The target is protein E6 from bovine papillomavirus type 5.

Target sequence: MPYWLPTYNFEGLQCLQCKKALGSLDALKCKNHKYRRVHRGGKPYGMCQICLEALLQLERQEFPWTLLLPKDFVKVLGRLPGDYCVRCYYCGCVLSDSEKDRHALDHEGYLYVRGRARGRCYSCSSDGRRPCVF

Starting binder sequence: MPLTEKQRRKRFKRHLKWMVRKGGGEEFHELLNFIIKNVDDPEFPLDKAIEALMRVLDMVLYGPN

The two are predicted to dock like this:
Amino acid sequence: MPYWLPTYNFEGLQCLQCKKALGSLDALKCKNHKYRRVHRGGKPYGMCQICLEALLQLERQEFPWTLLLPKDFVKVLGRLPGDYCVRCYYCGCVLSDSEKDRHALDHEGYLYVRGRARGRCYSCSSDGRRPCVF
Amino acid sequence: MPLTEKQRRKRFKRHLKWMVRKGGGEEFHELLNFIIKNVDDPEFPLDKAIEALMRVLDMVLYGPN
């Protein structure tokens, strides 16, 4: 239950960061990536992919991070990987159980940054321009 | 070799300018434009500006509080 996040409708909303109206693709990505709707001044917002990915890049650039191996999940995070909501460090989507299984199958660790474990989703891991960072 | 404070400010400024260019326009980026204008000043609170942007990221990924 704590790692099953609701989805929302983002059609007609603006990006919280750049304030540009979300195109249909970005609104769909907000829903599918399970981003939260953020309220400011009584108005709900999402975030376009460009802004969200740029904030994630800023996080990787400005904060120390370490490699987190699956065997270290319980030790560091107090949870098994299957019980932890892991987001992708490129696009911010919530990883499915099969996406976590890919991490295990490929022996790919997780990025531990700002107290959060992050991984790569199928889409980002199959994109030749979004490498594993270790 | 770690970046100097000046180099860190320049890298952050470049990143924010890229975000403004890709994310729409100047009038949609009031906070970013304020930071861009001031970040080269050594007295500008760089870490606080970065943390403010991380709070925006956290709100979208995890929700308020």

All structures and changes in binding described here are computer predictions, and none comes from a lab measurement.

## Variant 1: F28L/Y62D

With the loop swaps F28L/Y62D, the modelled interface deteriorates slightly. The binder's F28 rests against target C18, whereas leucine only grazes that area. Binder Y62 lies against target R116 and hydrogen-bonds to target R118, and aspartate trades this for a salt bridge to R116. The charge pair may not make up for the lost aromatic contacts, though either swap could be responsible. The starting design remains the parent, the design on which the next swaps are made.

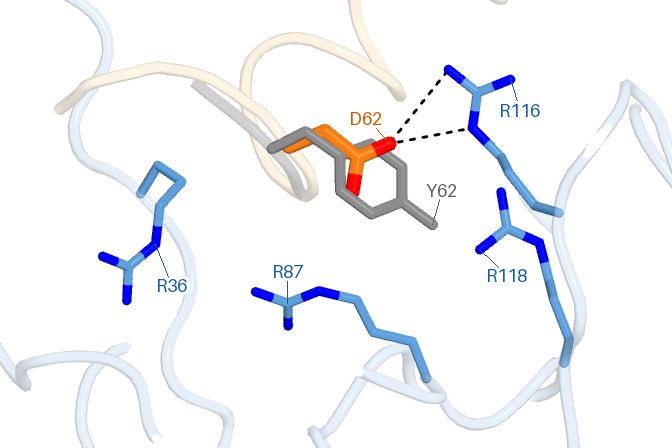
Y62D, with the old side chain in gray, the new one in orange, and target R36, R87, R116 and R118 in blue. Only one of the repeated predictions is pictured each time, with dashes for its possible hydrogen bonds; the description keeps to bonds found in a majority of the models.

## Variant 2: F28G/L61I

F28G/L61I improves the modelled interface and becomes the parent. Glycine gives up the ring's contact with target C18, while the neighbouring binder H29 now meets target Q17. In the binder's helix 3, I61 keeps leucine's contact and backbone hydrogen bond with target R87 but touches target L52 instead of Y35. A more flexible loop or a better-fitting branched side chain could explain the gain, and this pair cannot tell us which.

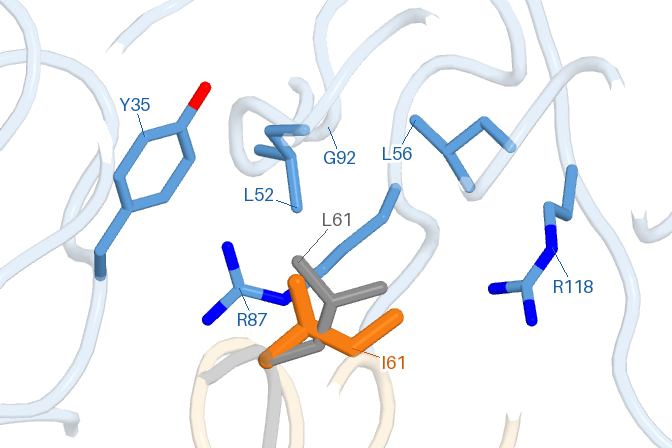
L61I among target Y35, L52, L56, R87, G92 and R118.

## Variant 3: P64E

P64E, in the binder's tail, leaves the modelled interface about the same. Proline has no stable partner here, while glutamate touches target V38, hydrogen-bonds to the backbone of target H39 and forms a salt bridge with target R40. Polar contacts on a mobile tail may earn little because water competes for them. The swap is not kept.

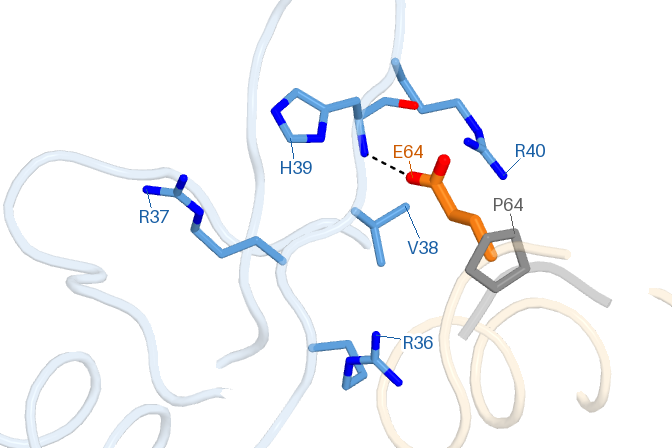
P64E beside target R36, R37, V38, H39 and R40.

## Variant 4: H15A/W18I

The helix 1 swaps H15A/W18I make little difference to the modelled interface, so the parent stays. Binder H15 sits against target A54, Q57 and L58 and hydrogen-bonds to the A54 backbone, and binder W18 also touches A54. Alanine hardly reaches the target, and isoleucine has no lasting contact. These losses are surprisingly well tolerated, perhaps helped by binder M19 gaining contact with target C51.

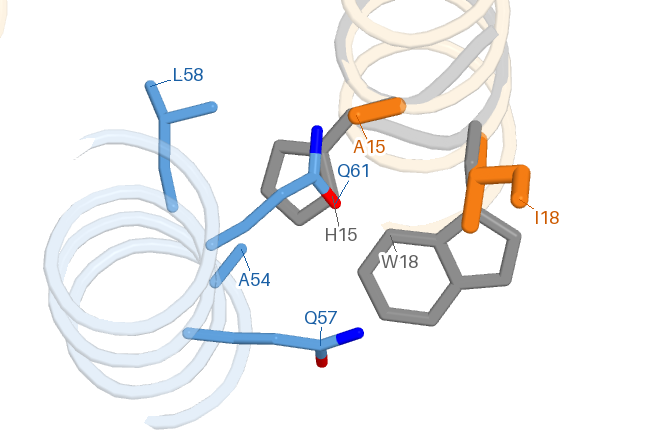
H15A/W18I opposite target A54, Q57, L58 and Q61.

## Variant 5: R8Y/G23F

R8Y/G23F, also in helix 1, makes the modelled interface deteriorate sharply and is dropped. Tyrosine replaces binder R8's salt bridge to target E62 with a hydrogen bond. Binder G23 only brushes target C18 and K20, but phenylalanine presses against target I50, A54 and Q57.

Binder R11 also loses its salt bridge to target E62 and its contacts with target Q61. The missing charge pairs may be costly, or the bulky ring may shift the helix, but neither swap is tested alone.

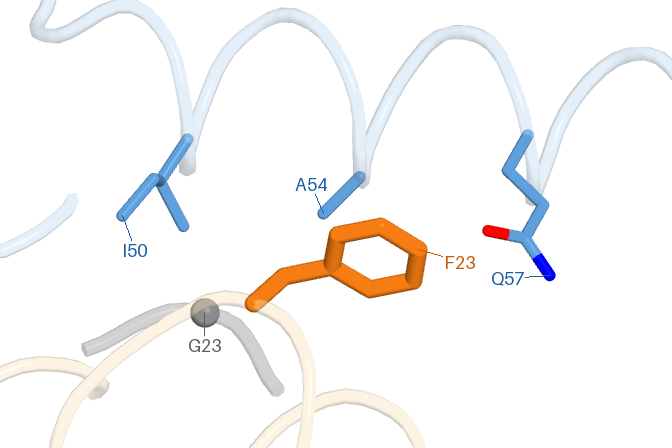
G23F near target I50, A54 and Q57, with the old binder laid onto the new pose.

## Variant 6: G23D/M59Q

The modelled interface holds steady with G23D/M59Q, and neither swap is carried forward. Aspartate at binder position 23 makes fuller contact with target C18 than glycine does. In helix 3, glutamine retains methionine's contact with target V38 and adds a hydrogen bond to target R40. Losses elsewhere, including binder H15's packing against target A54, may offset these additions.

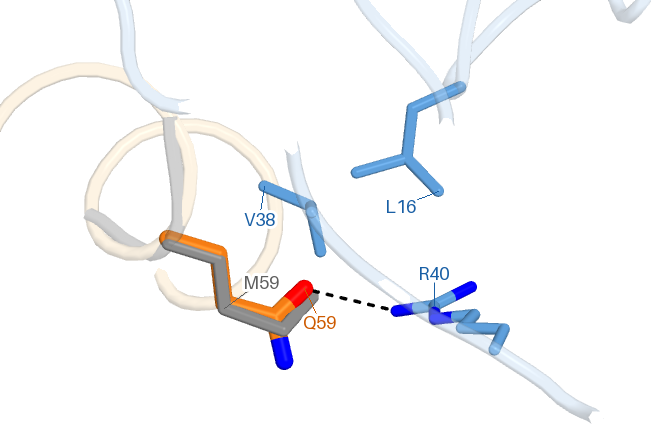
M59Q with target L16, V38 and R40.

## Variant 7: F12L

F12L on its own has no clear effect on the modelled interface, and the parent is unchanged. Both side chains reach from helix 1 to target L58. That hydrophobic contact apparently does not need an aromatic ring.

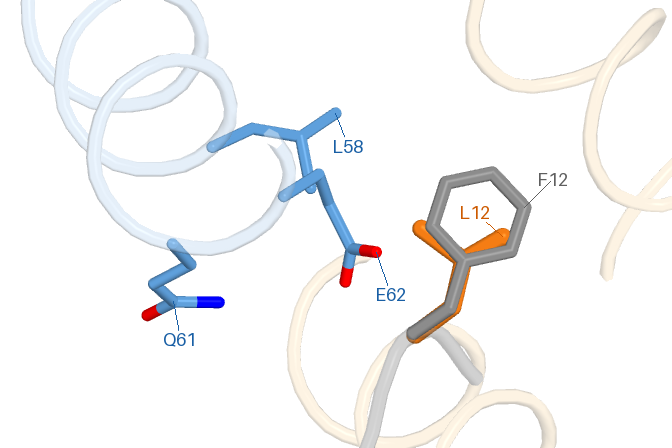
F12L facing target L58, Q61 and E62.

## Variant 8: G23T

With G23T, the modelled interface improves, giving a new parent. Where glycine scarcely meets the target, threonine nestles against target C18 and I50 and makes a backbone hydrogen bond to target K20. Binder E27 gains a backbone hydrogen bond to K20 as well.

As the only swap, G23T earns the credit. A small branched side chain plausibly fills the space at the end of helix 1 and steadies the following loop. Aspartate and phenylalanine, each tried alongside another swap, do not bridge target C18 and I50 in this way.

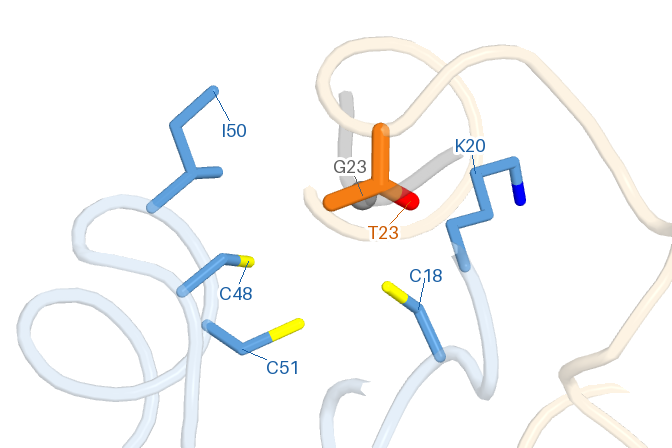
G23T among target C18, K20, C48, I50 and C51.

## Variant 9: F12L/P64E

Combining F12L/P64E on this parent leaves the modelled interface much as it is, and the pair is set aside. Binder L12 again preserves the contact with target L58. Binder P64, which touches target L5 in this parent, gives way to a glutamate that pairs with target R116. Its partner in variant 3 is target R40, which suggests the tail has no strongly preferred position.

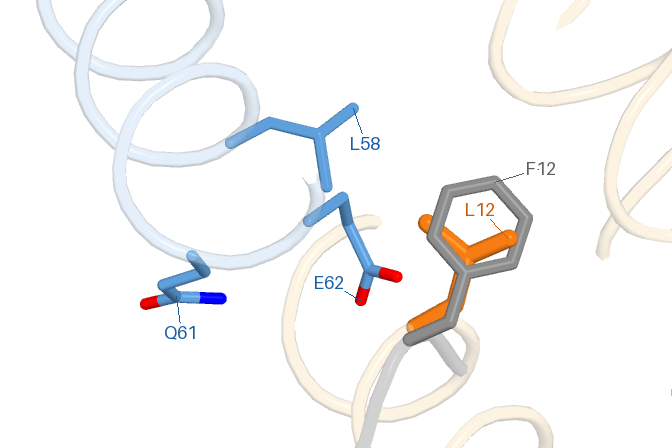
F12L alongside target L58, Q61 and E62.

## Variant 10: G25A/P64E

G25A/P64E brings no real change to the modelled interface, so the parent stands. In the loop after helix 1, alanine contacts target C18 and K20, where glycine only skims K20, but binder E27 loses its backbone hydrogen bond to that lysine. Binder position 64 moves from target L5 to target V38 and H39, hydrogen-bonding to the H39 backbone. These look like roughly even trades.

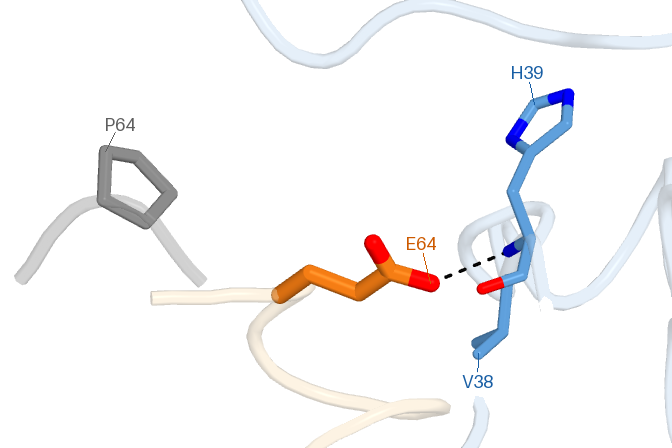
P64E near target V38 and H39, with the old binder superimposed on the new pose.

## Variant 11: F12L/L32A

The modelled interface improves slightly with F12L/L32A, and both swaps join the parent. Binder position 12 still touches target L58, and position 32, in helix 2, only grazes target Q17 before and after. The changes lie elsewhere: binder M19 leaves target L55 for Q17 and C51, binder K22 meets target I50, and binder T23 loses its backbone bond to target K20.

Since F12L is neutral in variant 7, L32A or the combination is the likelier cause. A smaller side chain may let the binder's helices settle differently, but the direct contacts do not explain the gain.

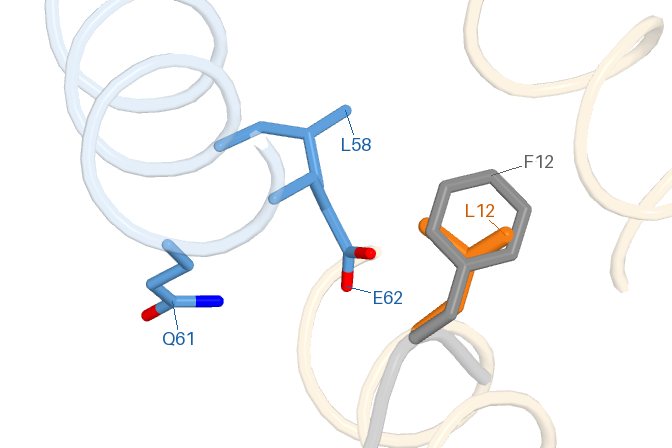
F12L shown with target L58, Q61 and E62.

## Variant 12: L57V/I61Y

After the helix 3 swaps L57V/I61Y, the modelled interface is about level with the parent, which stays. Binder L57 touches target L55, L56 and E59, while the shorter valine touches target L52 and L55. Tyrosine at binder position 61 spreads across target Y35, L52, L56, R87, G92 and R118 but lacks isoleucine's backbone hydrogen bond to R87. The wider coverage may simply balance what is lost.

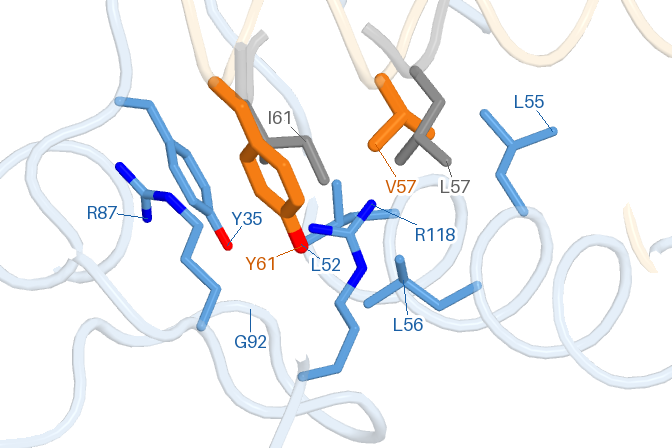
L57V/I61Y against target Y35, L52, L55, L56, R87, G92 and R118.

## Variant 13: I61L

I61L restores the starting residue with little effect on the modelled interface, and the parent keeps isoleucine. Leucine holds the same contact and backbone hydrogen bond with target R87 and adds contact with target Y35. The two residues seem interchangeable here. That hints that F28G matters more in variant 2, although the rest of the binder now differs.

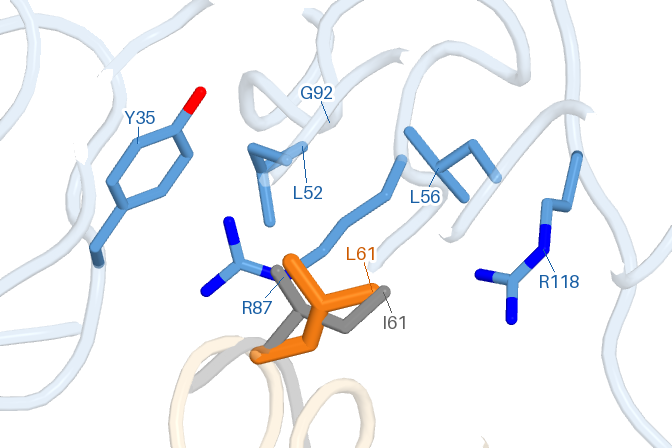
I61L among target Y35, L52, L56, R87, G92 and R118.

## Variant 14: L57D

L57D leaves the modelled interface essentially unchanged and is not adopted. Aspartate still lies against target L55 and L56 but loses leucine's contact with target E59. Placing a charge beside hydrophobic side chains is usually costly, and the contacts do not explain why it is tolerated here.

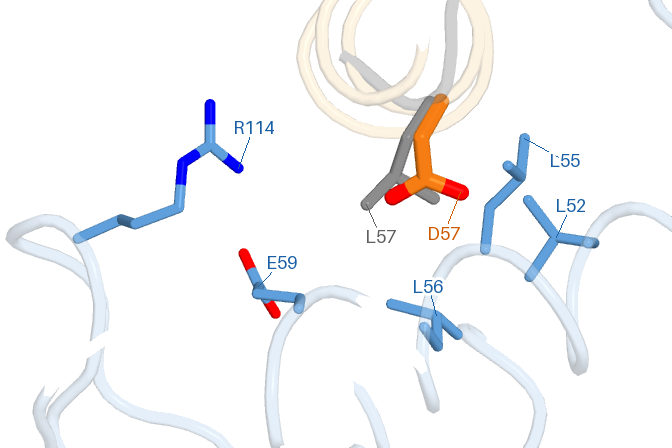
L57D beside target L52, L55, L56, E59 and R114.

## Variant 15: K48E/M59R

The modelled interface neither improves nor deteriorates appreciably with K48E/M59R, both in helix 3, so the parent is retained. Binder position 48 has no consistent target contact with either charge. Binder M59 touches target L16 and V38, while arginine keeps V38, reaches target R40 and hydrogen-bonds to the backbone of target H39. Repulsion from the nearby R40 may cancel the benefit of that bond.

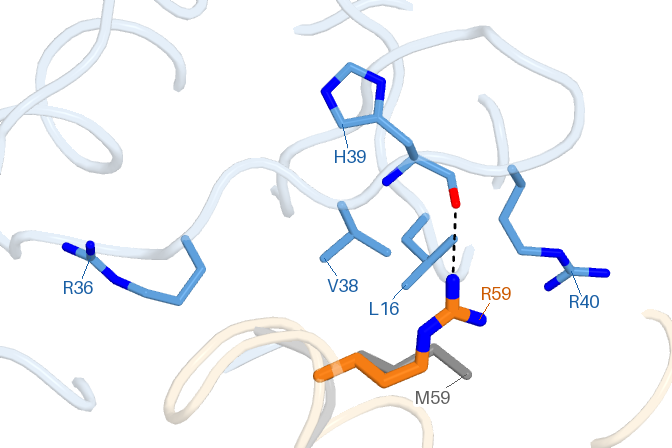
M59R near target L16, R36, V38, H39 and R40.

## Variant 16: A32Q/N65I

A32Q/N65I causes a slight deterioration in the modelled interface and is discarded. Glutamine at binder position 32 engages target Q17, which alanine hardly reaches, and hydrogen-bonds to its backbone. Meanwhile, binder M19 loses Q17 and binder G25 loses its backbone bond to target K20. Binder position 65 has no settled partner either way. Glutamine may displace useful contacts, though an exposed isoleucine on the tail could also contribute.

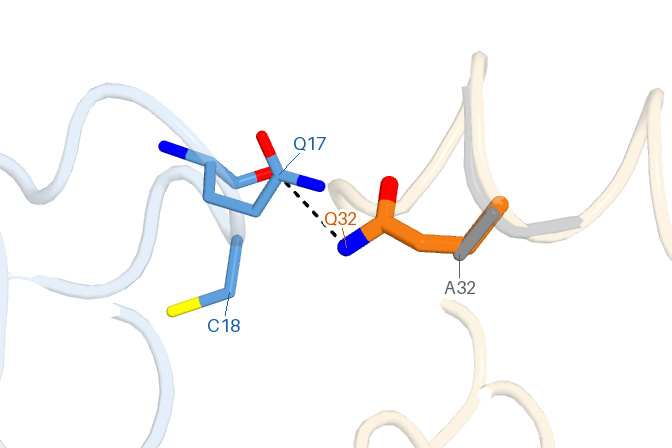
A32Q next to target Q17 and C18.

## Variant 17: H29R/I50K

With H29R/I50K, the modelled interface deteriorates, and the parent stays in place. The binder's loop residue H29 touches target C18, but arginine finds no stable partner. In helix 3, lysine keeps binder I50's contacts with target E62 and F63 and adds a salt bridge to E62, while binder R8 loses its own. Lysine may be competing with R8 for that charge, or the lost loop contact may be to blame.

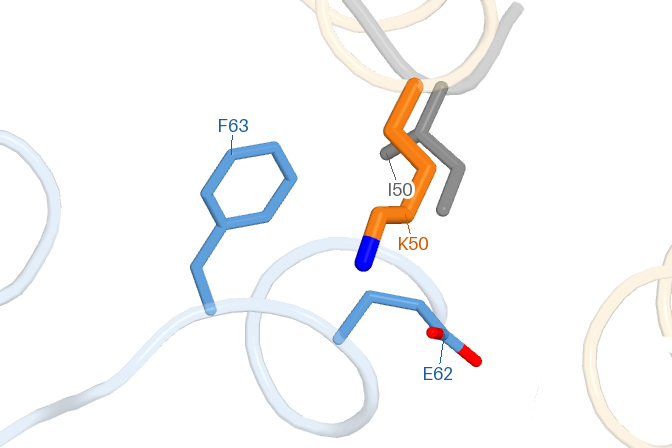
I50K facing target E62 and F63.

## The best design and what the target favors

The best design is variant 11, which carries F12L/G23T/F28G/L32A/L61I. Its modelled interface is greatly improved over the start and is predicted with confidence.

Final binder sequence: MPLTEKQRRKRLKRHLKWMVRKTGGEEGHELANFIIKNVDDPEFPLDKAIEALMRVLDMVIYGPN

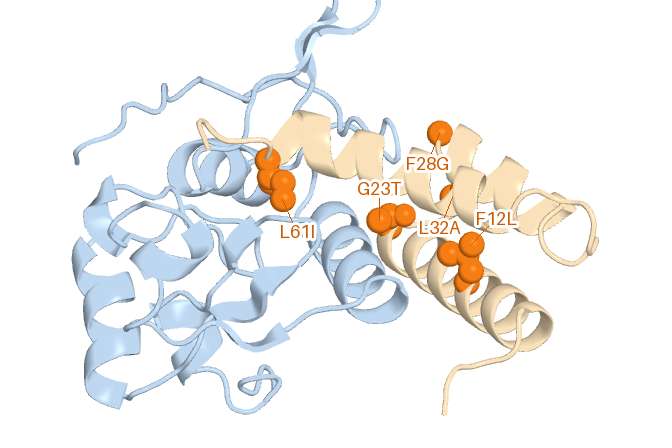
The whole final complex, with the target in pale blue, the binder in pale orange and side chains that differ from the start as orange spheres.

The predictions favor a largely hydrophobic face on binder helix 3. Binder I50, L53, M54 and L57 cover the target's L55 to F63 stretch, while binder V56, M59 and V60 reach the patch around target L16, Y35, V38 and M47. Backbone hydrogen bonds link binder V60 to target R36 and binder I61 to target R87, and binder D58 pairs with target R114. Many of these positions are never varied, so their importance is inferred from the structure. Binder position 61 takes leucine or isoleucine, positions 57 and 59 are tolerant, and tyrosine remains the safer choice at 62.

On helix 1, the predictions favor arginines at 8 and 11 paired with target E62, leucine or phenylalanine at 12 against target L58, and a compact threonine at 23 between target C18 and I50. Small residues at binder positions 28 and 32 also accompany gains, though only in paired swaps.

The combinations to avoid are R8Y/G23F and H29R/I50K, both of which lose binder R8's salt bridge to target E62 while also altering the region around the end of helix 1. Extra polar contacts from binder positions 59 and 64 bring no predicted gain in binding.